User: What surface does this minibinder cover on its target, a lipocalin/cytosolic fatty-acid binding domain-containing protein from Campylobacterales?

Target: MLELIGMIDLERYGGEWLEMARKPFYFQNKCIASKALYNDIEYKDGKPYKIKVRNSCVTKQGKINVSDGKAKIVGADNRSLSVSFSFFTDWMRKPNYEVLYLDKDYSQAVIGTLNKKYLWILSRKVLDRSAIEKLLEKAKAMGYDTTDIIYDDWEMLKQIKPSFLGI

Starting binder: SMESYREVAELQKKEGELAIPLLIKYGKLEDAKDLTELLEKVMNLVNNPEKFDEDDFVEYVMFASFIMTNFYWNHGMPIPYLQ

Predicted complex (target, then binder):
């Protein structure tokens, strides 16, 4: 639950988010650093109902992996989404993306799944470790196991593929 | 419904049977192994409905699909099941 504002403004939530840390996730096994882009909100009956998703990462070998998908709004307050990257799952509306925390400036977010198996720490900018740990403490307080966190290596990313950060 | 899950699983298995030889041909052996294992897990879920877990089904189907779509994308190939 958002403590500050309530309903998430999806237009403000859109744009690019850098991943700071995550729990293990099969699709990201080779990734050293990842980012997400949320754009092109579709409206139905005047309400947002779908948003385009592009997830990308850089591997240790410098290769960029990209996945394009969509997120359907499935819960009140725009906090619960059903994200699909596959023709085979597009028909489902099971929530798999829960915004657990979002600061008032839409600059830092904590994302999880209902079964607490997956967790992502997102930020508009690269954060230092102490800032990341504060966000992880919020997830831990919500019942997430944070003993297996993988930290995105933005320092290595800058060495092998700086263009991924636009530098 | 279980019938819908089974239909998706069978369709994805057929698409995987097309992709796996290509992955091997292009030297993507780890991806081919992972795709094979994921498709088996998907089929095991739908063939054992008393133990069916929707979270696992969606996870395995999505991961298998990512292997296939990333492969086709990275090699400039059309994605067969979207044609």
């Amino acid at each position: 639950m958002l403590e500050l504002i309530g309903m998430i403004d999806l237009e403000r939530y859109g744009g690019e988010w850098l991943e700071m840390a995550r729990k293990p996730f099969y699709f990201q096994n080779k990734c050293i650093a990842s980012k997400a882009l949320y754009n092109d909100i579709e409206y139905k009956d005047g309400k947002p109902y779908k948003i385009k998703v592009r997830n990308s990462c850089v591997t240790k070998q410098g290769k960029i992996n990209v996945s394009d998908g969509k997120a359907k709004i499935v819960g009140a307050d725009n906090r619960s989404l059903s994200v699909s990257f596959s023709f085979f799952t597009d028909w489902m509306r099971k929530p798999n993306y829960e915004v657990l925390y979002l600061d008032k400036d839409y600059s830092q977010a904590v994302i999880g799944t209902l079964n607490k198996k997956y967790l992502w720490i997102l930020s508009r900018k690269v954060l230092d470790r102490s800032a990341i740990e504060k966000l992880l403490e919020k997830a831990k307080a919500m019942g997430y196991d944070t003993t297996d966190i993988i930290y995105d290596d933005w320092e290595m990313l800058k060495q092998i593929k700086p263009s991924f950060l636009g530098i | 419904s279980m019938e819908s899950y089974r239909e998706v699983a069978e369709l994805q298995k057929k698409e995987g049977e097309l992709a796996i030889p290509l992955l091997i041909k292009y030297g993507k052996l780890e991806d081919a192994k992972d795709l094979t294992e994921l498709l088996e897990k998907v089929m095991n879920l739908v063939n054992n409905p008393e133990k069916f877990d929707e979270d696992d089904f969606v996870e395995y189907v999505m991961f298998a699909s990512f292997i296939m779509t990333n492969f086709y994308w990275n090699h400039g190939m059309p994605i067969p099941y979207l044609q």

Advisor: It covers mostly loops. Target F87, F88, W91 and M92 form a hydrophobic patch that meets binder helices 1 and 3. Helix 3 also reaches the target's aromatic Y26 and F27 and its polar S86, K94, N115, K117 and Y118. The structures, and every verdict on whether a mutation helps or hurts binding, are computed rather than measured.

User: What does E30F do to the starting binder?

Advisor: Binder E30, in helix 2, has no consistent contact with the target. The variant ranks far lower, and its placement on the target is uncertain. Trading a charge for a large aromatic ring may disturb the binder itself, but the contacts do not explain the drop.

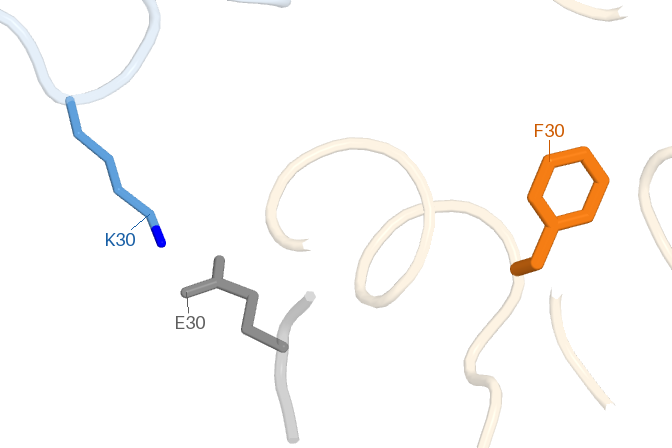
Binder E30F is overlaid on the parent's pose near target K30, with the old side chain gray, the new one orange and the target residue blue. Each close-up shows one of several predicted models, with close polar atoms joined by dashes; the discussion ignores those that don't recur across predictions.

User: How about I67R?

Advisor: Binder I67, in helix 3, rests against target Y26. Predicted binding is weaker with arginine, and no reliable bound arrangement emerges. A long, charged side chain probably substitutes poorly for a compact hydrophobic one here.

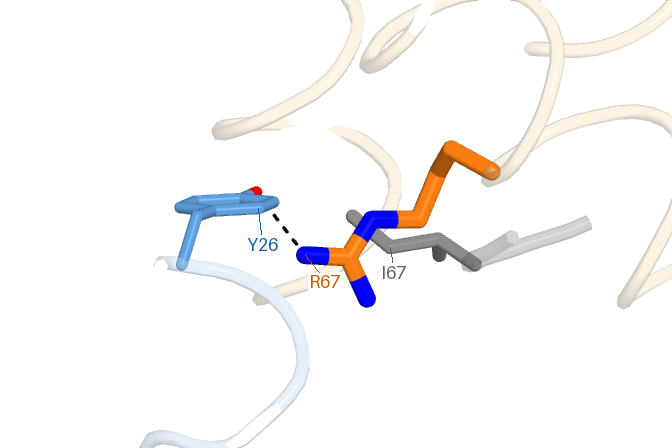
Binder I67R is shown with target Y26.

User: What happens with S4K?

Advisor: Binder S4, in helix 1, lies against target W91. This variant ranks higher and becomes the parent, the design that mutations are added to and compared with. K4 keeps the W91 contact, and binder E54 gains one with target M92. Lysine's long hydrocarbon stem may cover the indole ring better than serine can.

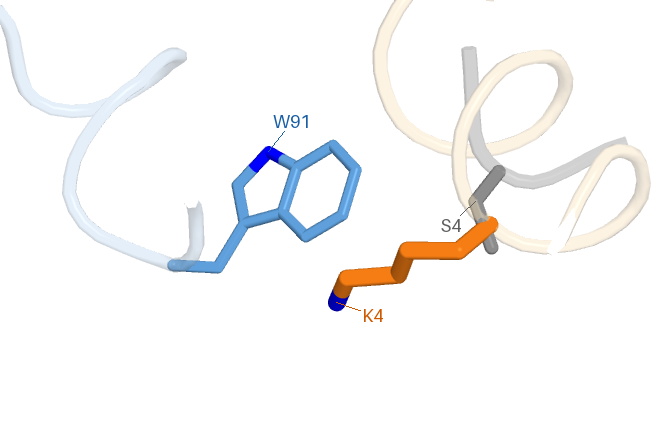
Binder S4K appears beside target W91.

User: And I67F on that parent?

Advisor: Here binder I67 only grazes target Y26. Phenylalanine is expected to reduce affinity sharply, and the complex cannot be modelled with confidence. Since arginine also loses, isoleucine's size and shape may matter more than hydrophobicity alone, though so light a contact explains little.

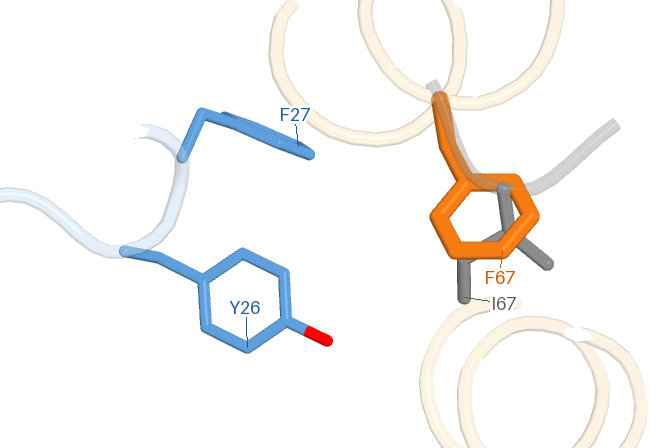
Binder I67F is drawn with target Y26 and F27.

User: What if V8A and F57S come together?

Advisor: Binder V8, in helix 1, sits against target F88 and W91, while F57, in helix 3, brushes target W91 and M92. The pair ranks far lower, with no dependable binding mode. Both mutations remove nonpolar surface facing the same patch, a plausible cause, but their effects cannot be separated.

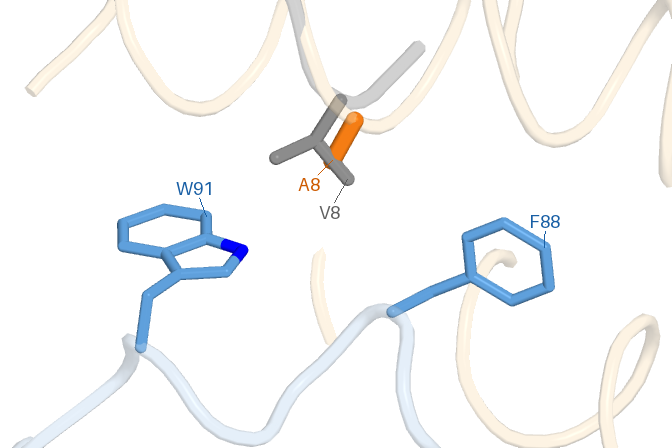
Binder V8A is shown with target F88 and W91.

User: How does Y5F with D55E fare?

Advisor: Binder Y5, in helix 1, contacts target W91 and M92, and D55, in helix 3, forms a salt bridge with target K94. Together the mutations weaken predicted binding. F5 keeps both contacts. E55 touches target K94 and N115 and hydrogen bonds to N115, but the salt bridge is gone. The extra methylene may misplace the charge, although losing the tyrosine hydroxyl could also contribute.

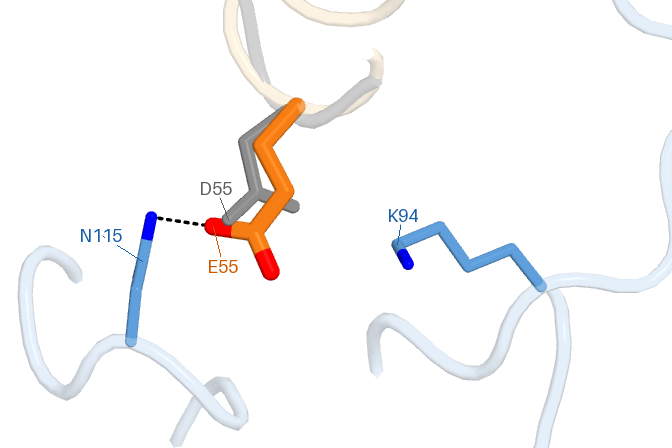
Binder D55E appears with target K94 and N115.

User: What about V8E?

Advisor: Binder V8 nestles against the rings of target F88 and W91. With glutamate, predicted binding is far weaker, and the binder has no trustworthy position on the target. Burying a carboxylate between those rings would probably cost it water without supplying a counter-charge.

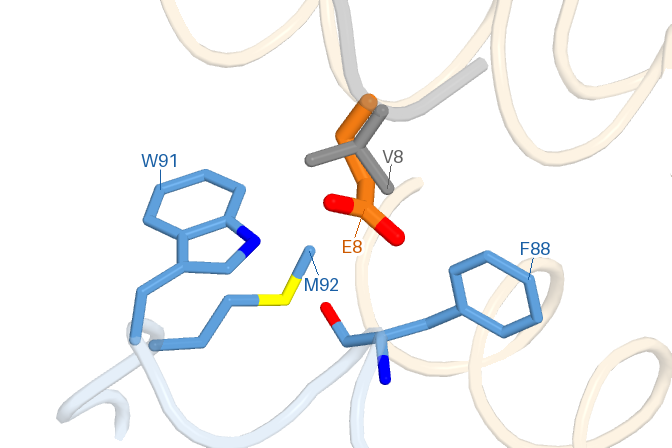
Binder V8E is drawn with target F88, W91 and M92.

User: What does E59R do?

Advisor: Binder E59, in helix 3, makes a salt bridge with target K117 and a hydrogen bond with target Y118. The variant ranks far below the parent and yields no credible complex. Reversing the charge likely turns attraction to K117 into repulsion and removes the hydrogen bond acceptor for Y118.

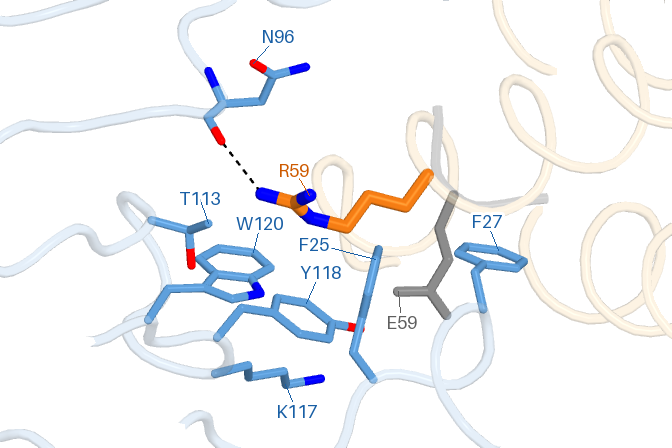
Binder E59R is shown among target F25, F27, N96, T113, K117, Y118 and W120.

User: And V8L?

Advisor: The parent's valine touches both target F88 and W91. Leucine is expected to reduce affinity. It keeps W91 but loses F88, while binder W73 picks up a contact with target V66. The site seems to select for shape, with compact valine fitting both rings better than the longer leucine.

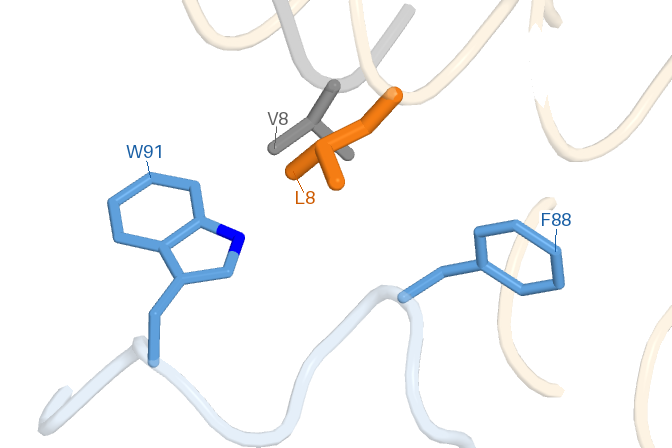
Binder V8L appears with target F88 and W91.

User: How does E54H compare?

Advisor: Binder E54, in helix 3, lies against target M92 and K94. Histidine ranks lower. It retains only the K94 contact, so the cost may come from losing M92 and from removing a negative charge near the lysine.

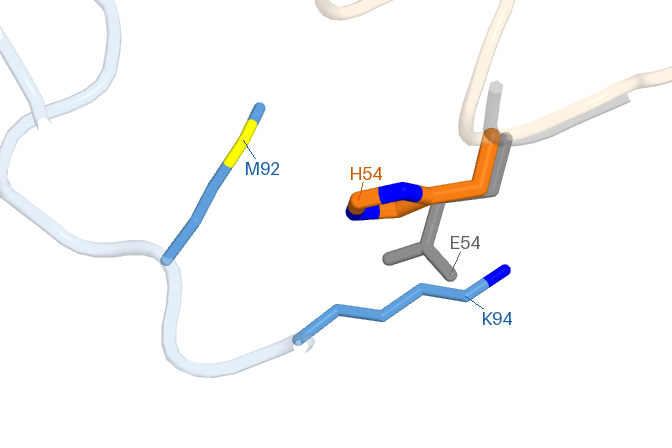
Binder E54H is drawn with target M92 and K94.

User: What happens with Q12L?

Advisor: Binder Q12, in helix 1, leans on target F88. Predicted binding is stronger, and Q12L joins S4K in the parent. L12 still meets F88, and binder S65 now touches that ring too. A nonpolar side chain probably suits the phenyl ring better than a polar amide does.

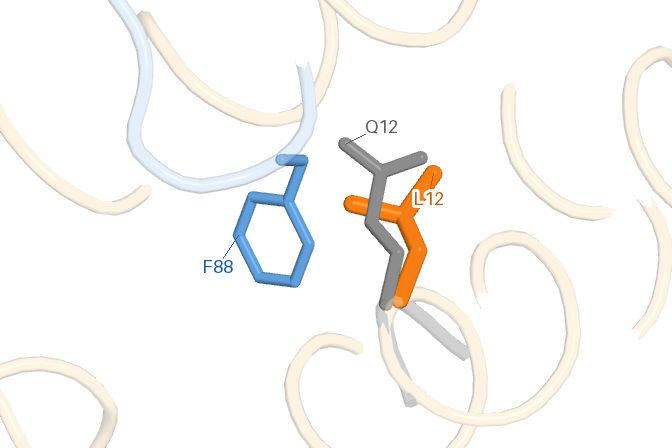
Binder Q12L is shown beside target F88.

User: What about F63M?

Advisor: Binder F63, in helix 3, contacts target Y26 and F27. Methionine is expected to enhance affinity greatly, and it is carried forward. M63 has the same two partners, so the contacts alone do not explain the gain. Its flexible chain may adapt to the two rings more easily than a rigid phenyl group.

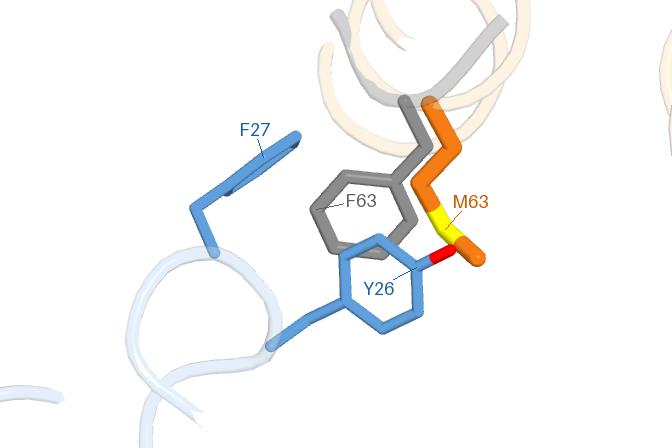
Binder F63M appears with target Y26 and F27.

User: How does S65T fare?

Advisor: Binder S65, in helix 3, hydrogen bonds to target S86 and touches target F88. The variant ranks far lower. T65 keeps the hydrogen bond and presses against S86 but loses F88. Elsewhere, binder E59 and V61 gain packing against target Y118 and T89, respectively. The added methyl group may crowd the target loop and shift the fit.

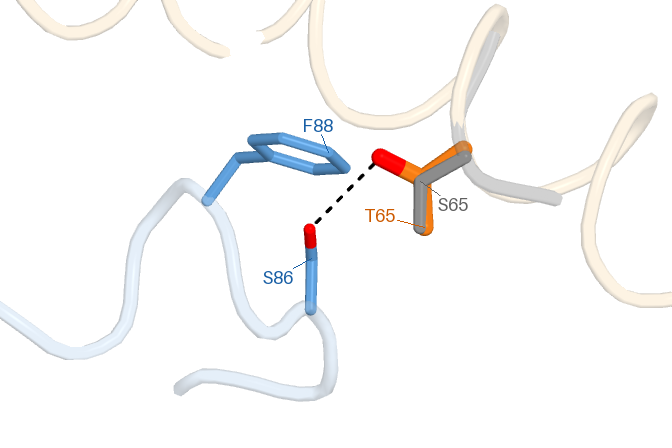
Binder S65T is drawn with target S86 and F88.

User: What does V8N do?

Advisor: Binder V8 still spans target F88 and W91 in this parent. Asparagine gives weaker predicted binding. N8 touches W91 and hydrogen bonds to the F88 backbone, while target M92 gains contact with binder F57 and loses it with binder E54. The new bond apparently does not repay the loss of valine's nonpolar fit.

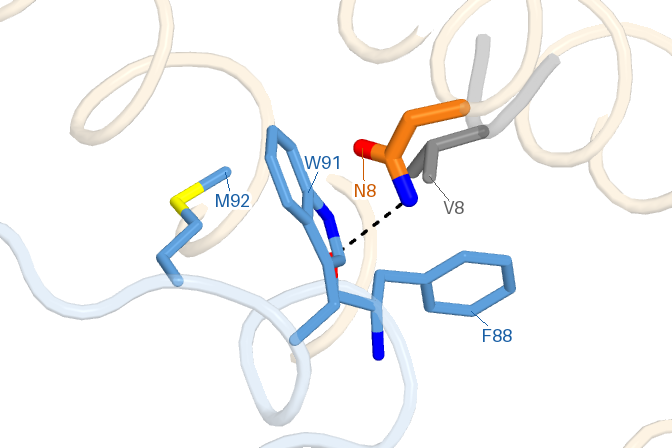
Binder V8N is shown with target F88, W91 and M92.

User: And M62S together with T69D?

Advisor: Both sit in binder helix 3. M62 contacts target F27, F85, S86 and T89, whereas T69 has no lasting partner on the target. The pair ranks higher, so both enter the parent. S62 keeps only F27, and D69 just brushes F85. A smaller residue at 62 may relieve crowding, or aspartate may favorably alter the surface charge, but neither mutation is assessed alone.

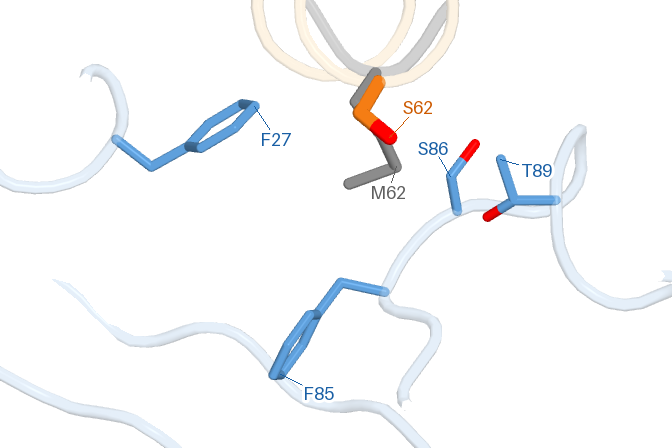
Binder M62S appears with target F27, F85, S86 and T89.

User: How about S65I?

Advisor: In this parent, binder S65 hydrogen bonds to target S86. A large reduction in affinity is expected. I65 touches target F88 but cannot make that bond. Binder E15 and V61 also lose F88, and binder D55 loses its hydrogen bond to target N115. As with threonine, a bulkier, branched side chain seems to disrupt a close fit.

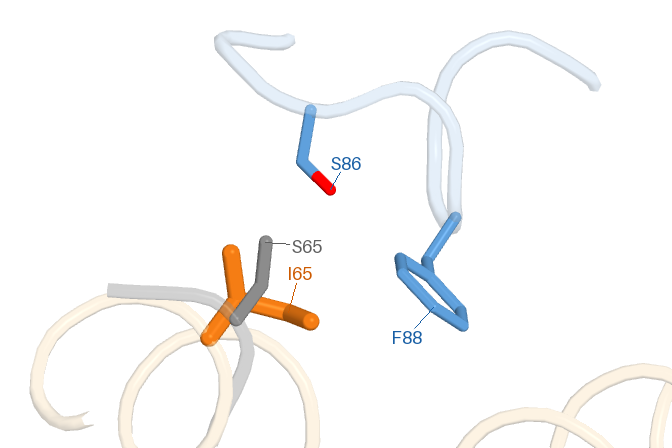
Binder S65I is drawn with target S86 and F88.

User: What if V8L is paired with I67Q?

Advisor: Binder V8 contacts target F88 and W91, and binder I67 skims target Y26. Predicted binding is much weaker. L8 reaches both rings this time, but Q67 makes no stable target contact. Binder M63 loses target F27, and binder F57 replaces E54 against target M92. Leucine ranks lower on its own in an earlier parent, so its bulk may contribute, while glutamine's share is unresolved.

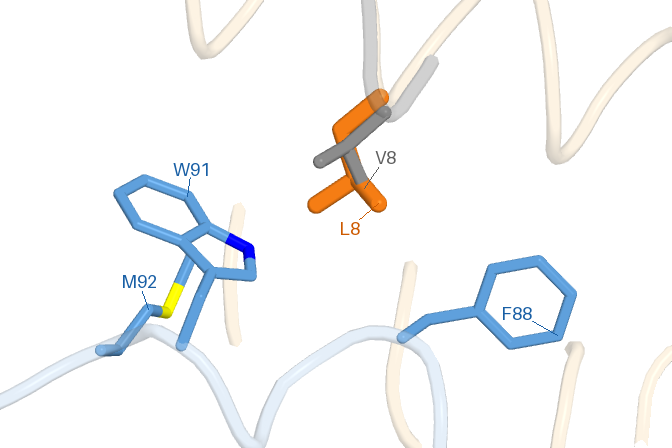
Binder V8L is shown with target F88, W91 and M92.

User: What happens with L12K?

Advisor: Binder L12 rests on target F88. Lysine ranks far lower and leaves the bound arrangement uncertain. Since leucine also outranks glutamine, this position likely prefers a nonpolar group against the ring and tolerates a positive charge poorly.

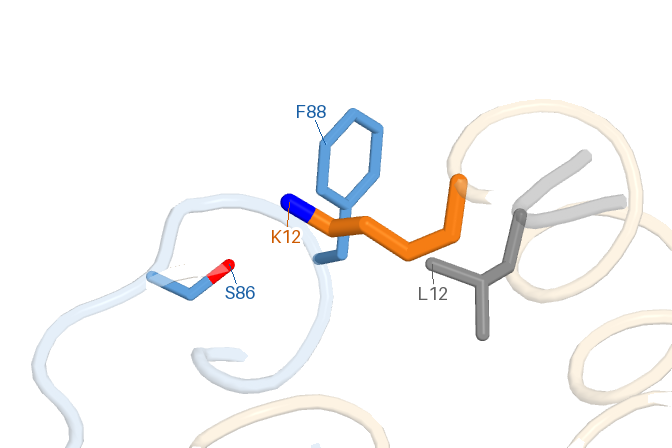
Binder L12K appears with target S86 and F88.

User: Which design ranks highest overall?

Advisor: It is the one carrying S4K, Q12L, M62S, F63M and T69D. Its predicted binding is far stronger than the starting binder's, and its interface is modelled with confidence.

Its sequence: SMEKYREVAELLKKEGELAIPLLIKYGKLEDAKDLTELLEKVMNLVNNPEKFDEDDFVEYVSMASFIMDNFYWNHGMPIPYLQ

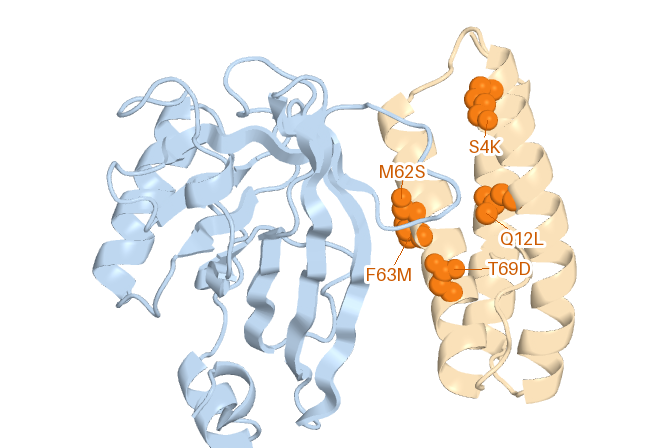
The whole final complex shows the target in pale blue and the binder in pale orange, with side chains that differ from the start as orange spheres.

User: So what does this target want from a binder?

Advisor: The predictions favor well-fitted, largely nonpolar cover for its aromatic loops. Target F88 is surrounded by binder V8, L11, L12, E15, V61, M68 and Y81, while binder L11, Y81 and L82 cover target F87. Valine is preferred at binder position 8 and leucine at 12. Binder K4, Y5 and V8 meet target W91, with lysine outranking serine at 4, and binder Y5, E54 and V58 meet target M92. At target Y26 and F27, flexible methionine is favored over phenylalanine at binder position 63, alongside F66. Binder S62 and D69 are supported only as a pair.

The predictions also favor keeping the polar anchors: binder D55 with target K94 and N115, binder E59 with target K117 and Y118, and a small serine at binder position 65 bonded to target S86.

On the binder, they argue against polar or longer residues at 8, positive charge at 12 or 59, branched residues at 65 and histidine at 54. They also disfavor phenylalanine at 30 and bulkier residues at 67, even though the original side chains there make little or no contact with the target.